# Reading a nanobody interface on MraZ, edit by edit

The target is the transcriptional regulator MraZ from Acidobacteriota, possibly a single domain of it.

Target sequence: MFRGNHPTRIDDKGRLKVPADFKREIEDKFQNQTFYVTSFNGKEARLYPMEEWERFEAKLAALPSLNPTRQKLLNVSNYYGQVVEMDGQGRVTIPGLLREAAEIKGEVAVMGFLQYLVVRNAEHLKNEIESAPFTAEDEKTLSDLGI

Starting nanobody, the first parent: QVQLVESGGGLVQPGGSLRLSCAASGSRISLTIMGWYRQAPGKQRELVAHIFISGRLEYADSVKGRFTISRDNAKNTVYLQMNSLKPEDTAVYYCNEARSVVAVYFKLDSSLRTSWGQGTQVTVSS

Backbone model:
């Protein structure tokens, strides 16, 4: 399970060096270093280890085919999505369409989201945390679910 | 255009072994889900094995422990090692290439078409 934040920089070819702790966890748990790089909203990149994405896709495929939420997710995740292999220097390329949409350039945050990594523009992330903070109401909602 | 060419089929006695090969062109097998299916006369085509992009393996219950799927990405080739063969394994074996888990499990949408080879005959008889 991935957790924490690793500020880093995306290079001029759109490549991201996977933080050493995350890279080590991936190498220990998975048979290869292939990712599905996608987005559900065009505001962040999600880097799924390919086995995790395959599990997610299987669950998604099990939903009724006429479910409109399923169709919306398939549209957006296919629009941005690409199978990407980590290179010999531990880098993953973020597809250009997604980089442009999410403004993934320069300073970025690479964060663990349990089963996948999230890459955000660092300034955008900071502004979002400041403008939409976790509230006492949010805390109660999770407490009611046993968190 | 994806092309899949199977080879290695033949006649074998019960308890024997065969190794099937599937040479792929027009795609990189490291980026796709590769599989073996089989079809006996008068029966529906059935799954034998998959190897997923992640390297995860899946086998039909009837072949677990006897068959092994593998791939060689440098040769762009998928293999099926078949051991302890039984007369029930007699079928035409087909190589299959799919782009996603959805195409593997839910073949209802024509836009999710997979690619198939021509098949290779395996016959297990005394």
């Amino acid at each position: 399970m991935f957790r924490g934040n690793h500020p880093t920089r995306i290079d001029d070819k759109g490549r991201l060096k996977v933080p050493a702790d995350f890279k080590r966890e991936i190498e220990d748990k998975f048979q290869n270093q292939t990712f599905y790089v996608t987005s559900f909203n065009g505001k962040e990149a999600r880097l799924y280890p390919m086995e995790e994405w395959e599990r997610f896709e299987a669950k998604l495929a099990a939903l009724p085919s006429l479910n409109p939420t399923r169709q919306k997710l398939l549209n957006v995740s296919n629009y941005y999505g690409q199978v990407v292999e980590m290179d010999g220097q531990g880098r993953v390329t973020i597809p250009g369409l997604l980089r442009e949409a999410a403004e993934i350039k320069g300073e970025v945050a690479v964060m663990g989201f349990l089963q996948y990594l999230v890459v955000r523009n660092a300034e955008h992330l900071k502004n979002e945390i400041e403008s939409a903070p976790f509230t006492a109401e949010d805390e109660k909602t999770l407490s009611d679910l046993g968190i | 255009q994806v092309q899949l060419v199977e080879s290695g089929g033949g006649l074998v006695q019960p308890g024997g072994s065969l190794r099937l090969s599937c040479a792929a062109s027009g795609s990189r097998i490291s980026l796709t889900i590769m599989g073996w299916y089989r079809q006996a006369p008068g029966k529906q085509r059935e799954l034998v094995a998959h190897i997923f992009i992640s390297g995860r393996l899946e086998y039909a219950d009837s072949v677990k422990g006897r068959f092994t799927i593998s791939r060689d990405n440098a040769k762009n080739t998928v293999y099926l090692q078949m051991n302890s063969l039984k007369p029930e394994d007699t079928a035409v074996y087909y190589c299959n290439e799919a782009r996603s888990v959805v195409a593997v499990y839910f073949k209802l949408d024509s836009s999710l078409r997979t690619s198939w080879g021509q098949g290779t005959q395996v016959t297990v008889s005394s």

Every structure and binding effect here is computed, and however plausible, none has been measured. Residues are numbered sequentially along each chain, not by an antibody scheme.

## F52->Y, G55->V and F106->R

Two of these edits are in CDR2 and one is in CDR3. In the parent, F52 packs against E54 on a target helix, G55 makes a backbone hydrogen bond to Q31 in a target loop, and F106 rests on the target's A61 and A62.

Predicted affinity class for the triple edit: unaltered, or close to it. The parent stays.

Y52 keeps the E54 contact, and V55 now packs on Q31 in place of the backbone bond. R106 sits near the target's R70, a like charge that probably offers little. Binder Y105 gains A61, while S54 loses a backbone bond to N32. These gains and losses may roughly cancel.

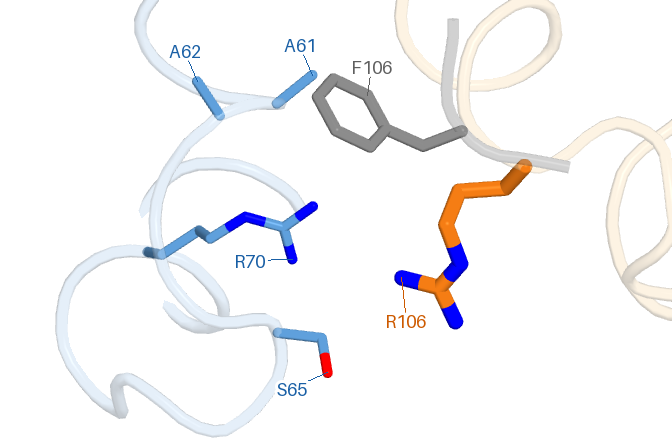
F106->R in close-up, with the old side chain in gray, the new one in orange and the target's A61, A62, S65 and R70 in blue. Here and below, any dashes link polar atoms that lie close in one sampled model; a bond that most other predictions lack is treated as absent in the text.

## R28->H, L31->W, F52->H and S100->G

R28 in CDR1 forms a salt bridge with E85 on a target strand, and L31 packs on V83 and E85 beside it. F52 lies on E54, and S100 in CDR3 only grazes the target's E57.

Should these four edits be adopted, the target is predicted to be held far more weakly. The parent stays.

The mutant has no binding pose that can be trusted, so there are no new contacts to read. One likely factor is charge: histidine is a less dependable positive partner for E85 than arginine. Four edits moved at once, though, and none can be blamed alone.

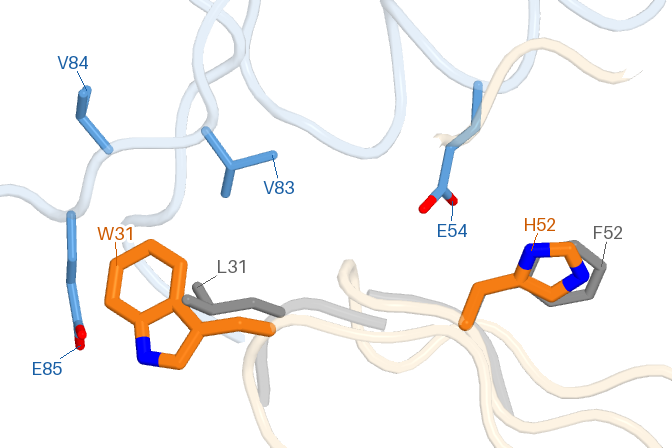
L31->W and F52->H in close-up, with the target's E54, V83, V84 and E85.

## R28->Y, F52->W and S100->T

The same parent is edited at three of the same positions. R28 again starts from its salt bridge with E85, F52 from its packing on E54, and S100 from its slight touch on E57.

Versus the parent, this mutant is predicted to bind far worse, and it is not carried forward.

Again the model settles on no reliable placement. Tyrosine has no positive charge to offer E85, which may contribute. The tryptophan and threonine edits are just as open to suspicion, since nothing here separates them.

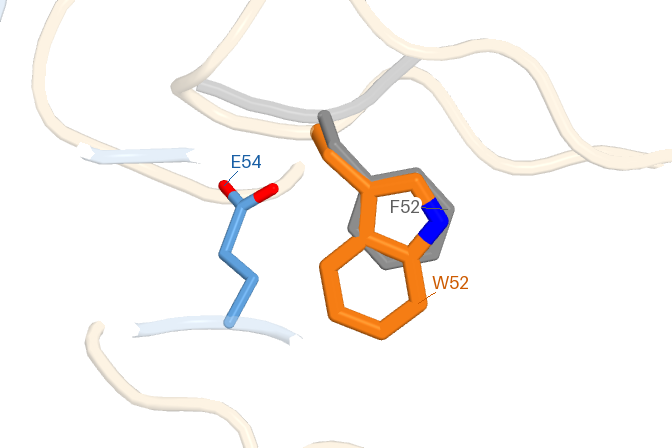
F52->W in close-up, with the target's E54.

## G55->L and V102->L

G55 has no side chain and meets Q31 through its backbone. V102, in CDR3, barely reaches the target's E57 and A61.

Predicted affinity class for G55->L with V102->L: improved. This mutant becomes the parent.

L55 keeps the backbone bond to Q31 and adds packing on Q31 and N32. L102 now packs on L60, A61 and L74, a nonpolar patch on the target's helices. Y105 also gains A61, although S54 gives up its backbone bond to N32. The likely reason is added greasy contact, but the pair doesn't show which leucine matters more.

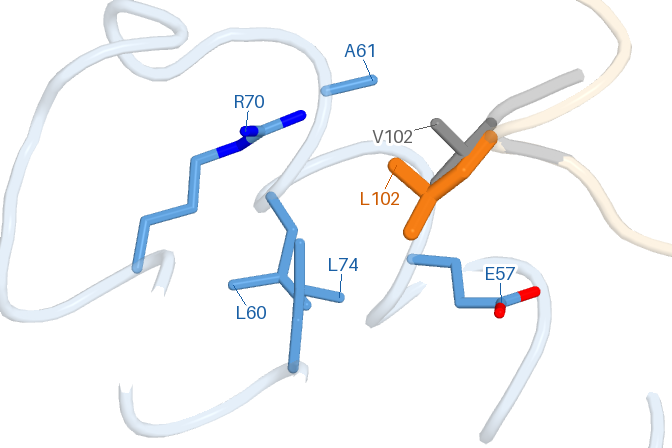
V102->L in close-up, with the target's E57, L60, A61, R70 and L74.

## L31->F, F52->Y, Y105->P and K107->N

In the new parent, L31 packs on E85, F52 on E54 and Y105 on A61. K107 has no steady contact with the target.

Should these four edits be adopted, the target is predicted to be held more tightly. They are carried forward.

F31 packs on both V83 and E85, and Y52 stays on E54. P105 loses the A61 contact, N107 makes no steady one, and neighboring F106 also leaves A61. The larger aromatic ring at position 31 is a reasonable source of the gain, since it covers more of the strand, but the other three edits came with it.

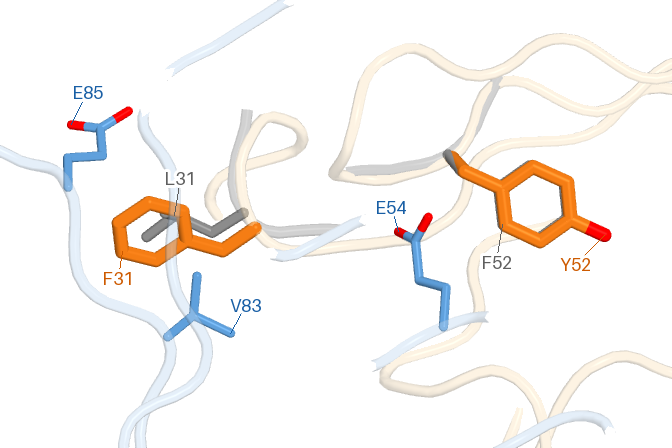
L31->F and F52->Y in close-up, with the target's E54, V83 and E85.

## Y52->F and S54->L

Both edits are in CDR2. Y52 packs on E54. S54 packs on the target's M50 and E51, and it hydrogen-bonds to E54 through both its backbone and its side chain.

Versus the parent, the double mutant is predicted to bind far worse. The parent stays.

No convincing pose survives. Leucine cannot replace the serine side chain's hydrogen bond to E54, and that is the likelier problem, because phenylalanine already occupied position 52 in the starting design. The pair doesn't prove it.

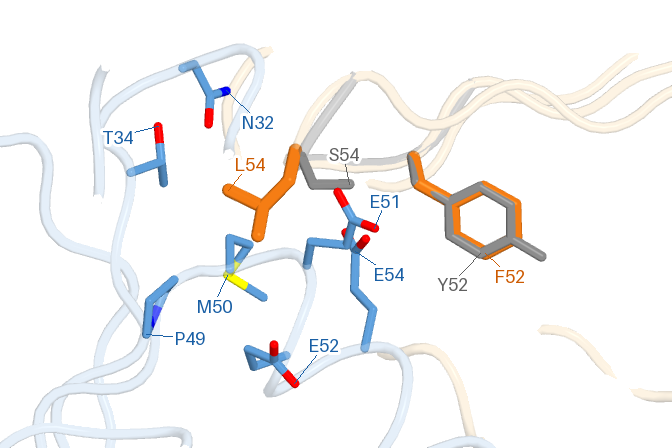
S54->L and Y52->F laid onto the earlier design's pose, with the target's N32, T34, P49, M50, E51, E52 and E54.

## R28->K, R99->K and F106->E

R28 holds its salt bridge with E85. R99 and F106, both in CDR3, have no steady contact with the target in this parent.

Predicted affinity class for the triple edit: improved. It becomes the parent.

The contacts don't explain why. K28 only brushes E85, so the salt bridge appears weakened, not strengthened, and neither K99 nor E106 gains a steady contact. What can be said is that lysine keeps the positive charge at position 28, and that this swap is tolerated in this company.

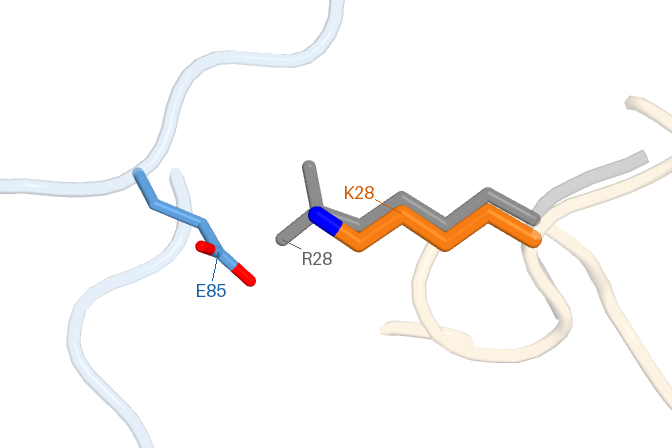
R28->K in close-up, with the target's E85.

## R56->M and L102->F

R56 in CDR2 makes only marginal contact with the target's Q31 and E54. L102 packs on L60, A61 and L74.

Should R56->M and L102->F be adopted, the target is predicted to be held more weakly. The parent stays.

F102 actually touches more: E57, L60, A61, R70 and L74. M56 packs on the target's E51 and R55. Meanwhile, L55 loses N32 and V101 loses its backbone bond to E57. The bulkier ring may disturb its neighbors more than its own contacts repay, though R56->M could share the blame.

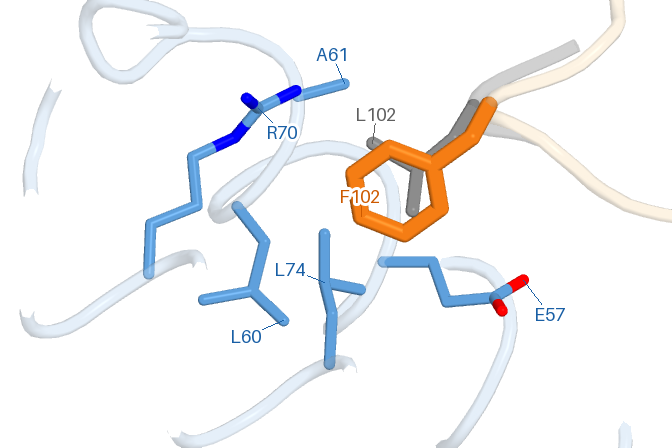
L102->F in close-up, with the target's E57, L60, A61, R70 and L74.

## Y52->D and S54->D

The same two CDR2 positions change again, this time both to aspartate. Y52 packs on E54, and S54 packs on M50 and E51 while bonding to E54.

Versus the parent, this mutant is predicted to bind far worse, and it is dropped.

The predicted complex has no dependable pose. Here the chemistry is simple: two new negative charges face a helix surface that already carries E51 and E54, so repulsion is the probable cause. How much each aspartate contributes is unresolved.

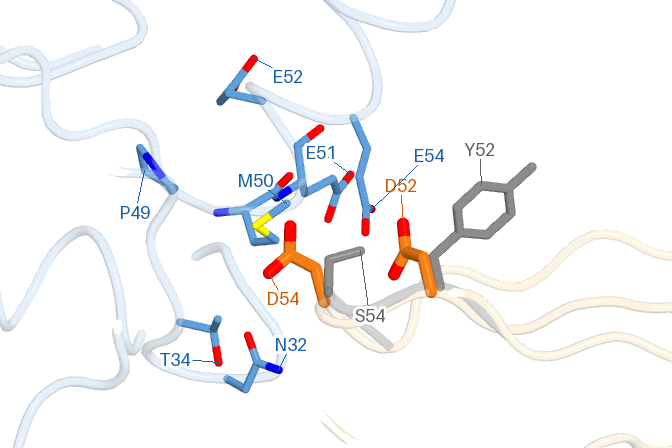
S54->D and Y52->D laid onto the earlier design's pose, with the target's N32, T34, P49, M50, E51, E52 and E54.

## F31->L, Y52->F, S54->T and L55->G

F31 packs on V83 and E85, and Y52 on E54. S54 touches M50 and E51 and bonds to E54. L55 packs on Q31 and N32 and keeps its backbone bond to Q31.

Predicted affinity class for the four edits together: severely compromised. The parent stays.

No pose is reliable enough to interpret. Three of the edits restore residues from the starting design, which leaves S54->T as the only unfamiliar one. Threonine keeps the hydroxyl but adds bulk, a possible difficulty in a close contact. That is suspicion, not isolation.

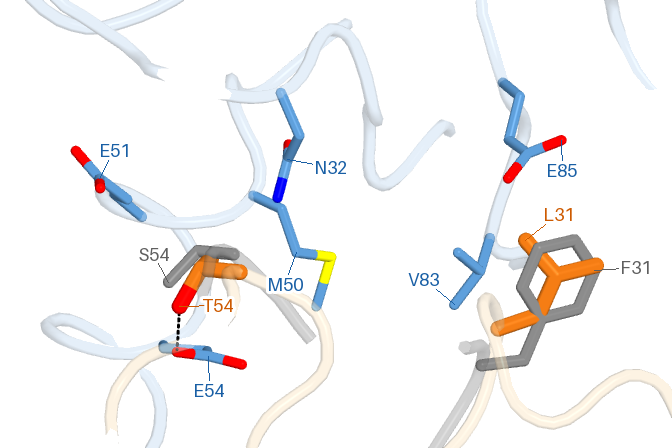
S54->T and F31->L in close-up, with the target's N32, M50, E51, E54, V83 and E85.

## L55->Y, V101->K and L102->I

L55 covers Q31 and N32. V101, in CDR3, packs on the target's E54, E57 and A58 and makes a backbone bond to E57. L102 fills the patch formed by L60, A61 and L74.

Should these three edits be adopted, the target is predicted to be held far more weakly. The parent stays.

The pose is lost. Lysine might look attractive beside two glutamates, but it replaces a compact nonpolar side chain with a long charged one, and that may cost more than the charge returns. The edits at 55 and 102 could matter equally.

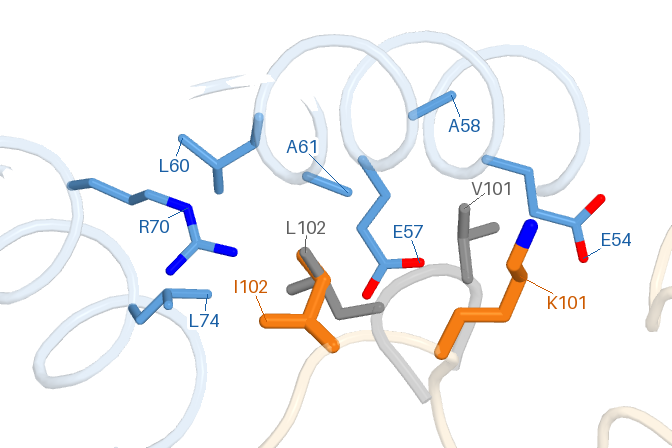
L102->I and V101->K in close-up, with the target's E54, E57, A58, L60, A61, R70 and L74.

## I53->L, R56->Q and V101->D

I53 packs on M50 and V83 and makes backbone bonds to N32 and E54. R56 lightly touches Q31 and E54. V101 packs on E54, E57 and A58.

Versus the parent, the triple mutant is predicted to bind far worse. It goes no further.

Once more there is no pose to trust. Aspartate at 101 would bring a negative charge to E54 and E57, so repulsion is the leading suspect. The milder changes at 53 and 56 can't be cleared.

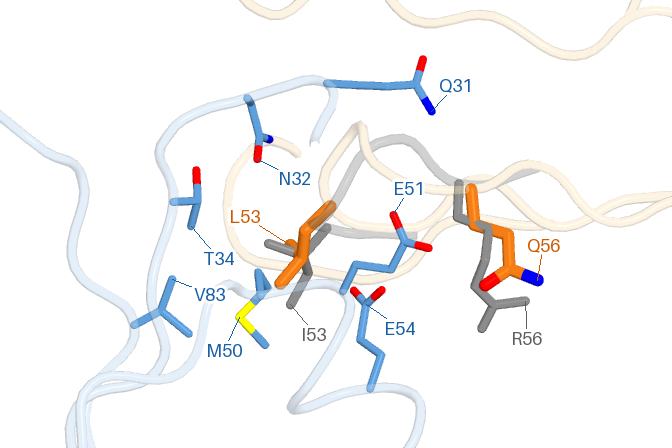
I53->L and R56->Q laid onto the earlier design's pose, with the target's Q31, N32, T34, M50, E51, E54 and V83.

## F31->R and S100->R

F31 packs its ring on V83 and E85, and S100 barely meets E57.

Predicted affinity class for the double arginine edit: severely compromised. The parent stays.

This time the contacts can be read. R31 hydrogen-bonds to the backbone of V83, R100 bonds to the target's N78, and A103 gains A61. Against that, L102 lets go of L60 and L74, and D109 loses its salt bridge with R70. New polar bonds probably don't make up for the lost nonpolar packing.

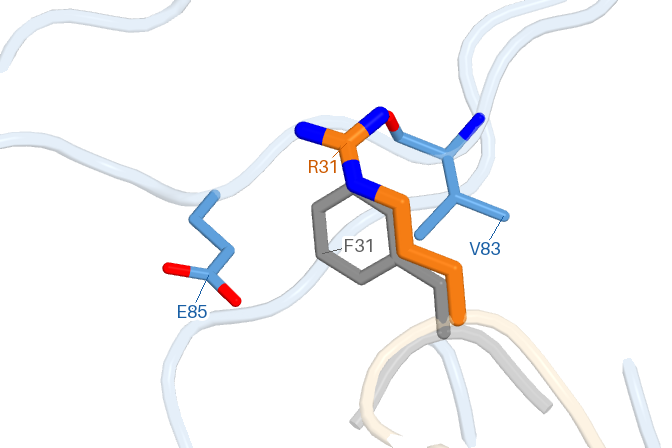
F31->R in close-up, with the target's V83 and E85.

## I53->V and D109->N

I53 packs on M50 and V83, with backbone bonds to N32 and E54. D109, late in CDR3, packs on S65 and forms a salt bridge with R70.

Should I53->V and D109->N be adopted, the target is predicted to be held more weakly. The parent stays.

V53 keeps both backbone bonds and M50, but exchanges V83 for T34. N109 just skims S65 and no longer pairs with R70. Losing the negative charge at 109 is a plausible cause, with the smaller side chain at 53 a second candidate.

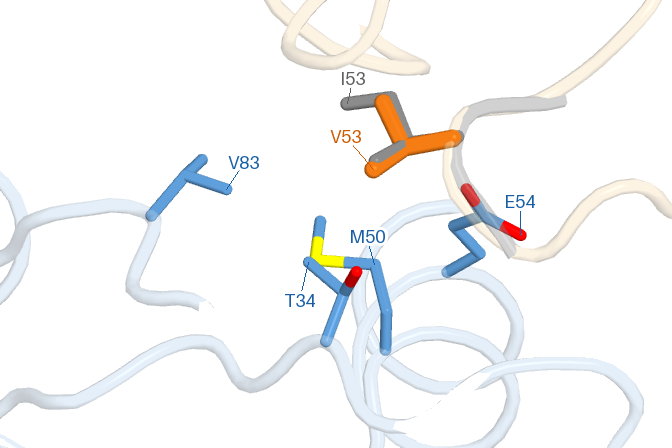
I53->V in close-up, with the target's T34, M50, E54 and V83.

## S54->T and L55->G

This pair appeared earlier inside a larger set. S54 bonds to E54 and packs on M50 and E51, while L55 packs on Q31 and N32.

Versus the parent, the pair is predicted to bind far worse, and the parent stays.

The pose is again unreliable. So these two edits are enough to cause a large predicted loss without any change at 31 or 52. Glycine removes the side chain that covers Q31 and N32, and threonine adds bulk at 54. Either could be responsible.

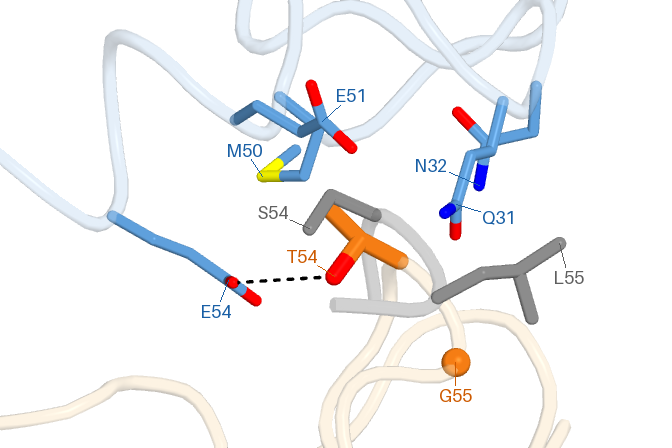
S54->T and L55->G in close-up, with the target's Q31, N32, M50, E51 and E54.

## L55->Q and D109->H

L55 packs on Q31 and N32 and bonds to Q31 through its backbone. D109 holds S65 and R70.

Predicted affinity class for L55->Q with D109->H: severely compromised. The parent stays.

Q55 only skims Q31 and N32, without the backbone bond, and H109 finds no steady contact. Histidine cannot supply the negative charge that pairs with R70, which probably hurts, as may the weaker packing at 55.

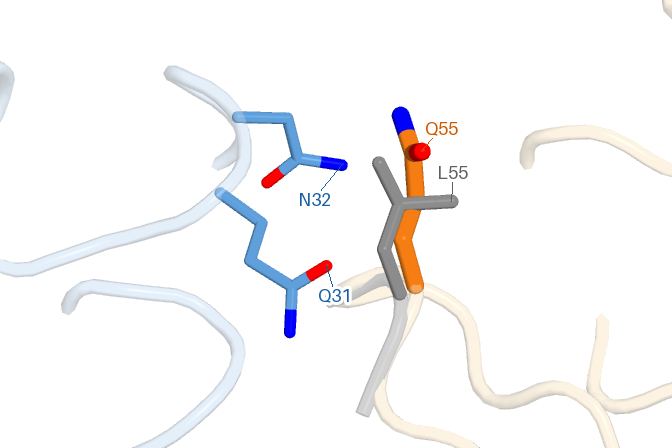
L55->Q in close-up, with the target's Q31 and N32.

## F31->L, L55->F and D109->S

F31 packs on V83 and E85, L55 on Q31 and N32, and D109 on S65 with its salt bridge to R70.

Should these three edits be adopted, the target is predicted to be held far more weakly. The parent stays.

L31 keeps V83 but not E85. F55 still packs on Q31 and N32 but lacks the backbone bond to Q31. S109 hardly meets S65, and its uncharged side chain can't form the salt bridge. That missing charge is a likely contributor, alongside the losses at 31 and 55.

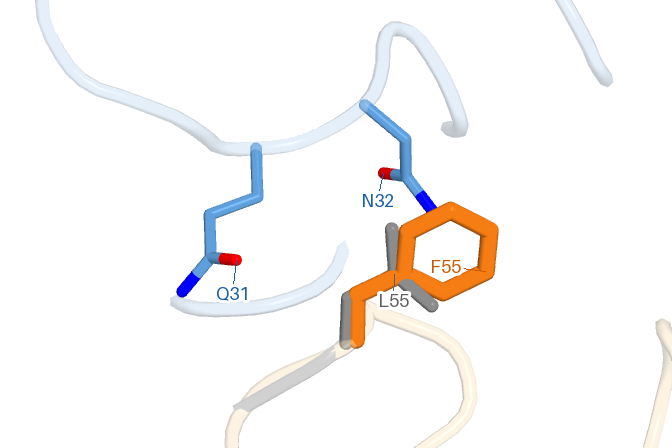
L55->F in close-up, with the target's Q31 and N32.

## The best design

The best design is the mutant that took on R28->K, R99->K and F106->E, on top of the two earlier sets carried forward. It is predicted to bind far better than the start.

Final sequence: QVQLVESGGGLVQPGGSLRLSCAASGSKISFTIMGWYRQAPGKQRELVAHIYISLRLEYADSVKGRFTISRDNAKNTVYLQMNSLKPEDTAVYYCNEAKSVLAVPENLDSSLRTSWGQGTQVTVSS

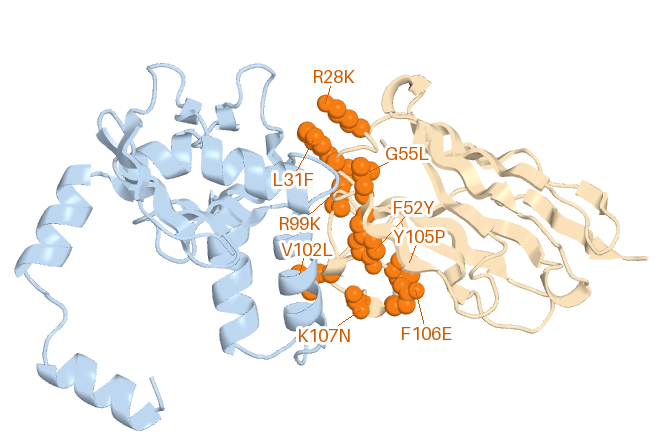
The whole final complex, with the target in pale blue, the binder in pale orange and the side chains that differ from the start as orange spheres.

## What this target wants from a binder

The predictions favor a mostly nonpolar binding surface with a few well-placed polar groups. In CDR3, V101 should stay compact and nonpolar against E54, E57 and A58, and L102 suits the patch of L60, A61 and L74. Phenylalanine and isoleucine at 102 both appear in losing sets, so filling that patch seems to depend on shape as well as greasiness.

In CDR2, I53 belongs against M50 and V83. S54 seems to need a small side chain that can hydrogen-bond to E54: leucine, aspartate and threonine all come with large predicted losses, though never alone. Leucine is the best-supported choice at 55, over Q31 and N32. An aromatic ring, tyrosine or phenylalanine, serves at 52, but tryptophan there came in a losing set.

In CDR1, phenylalanine at 31 suits V83 and E85, and a positive charge at 28, arginine or lysine, suits E85. At the far end of CDR3, D109 pairs with R70, and all three replacements without its negative charge accompany losses.

What to avoid most is new negative charge near E51, E54 and E57. Trading nonpolar packing for polar bonds also looks poor at 31, and extra contacts alone are no guarantee, as F102 suggests. Most edits came in groups, so these remain leanings to test one at a time.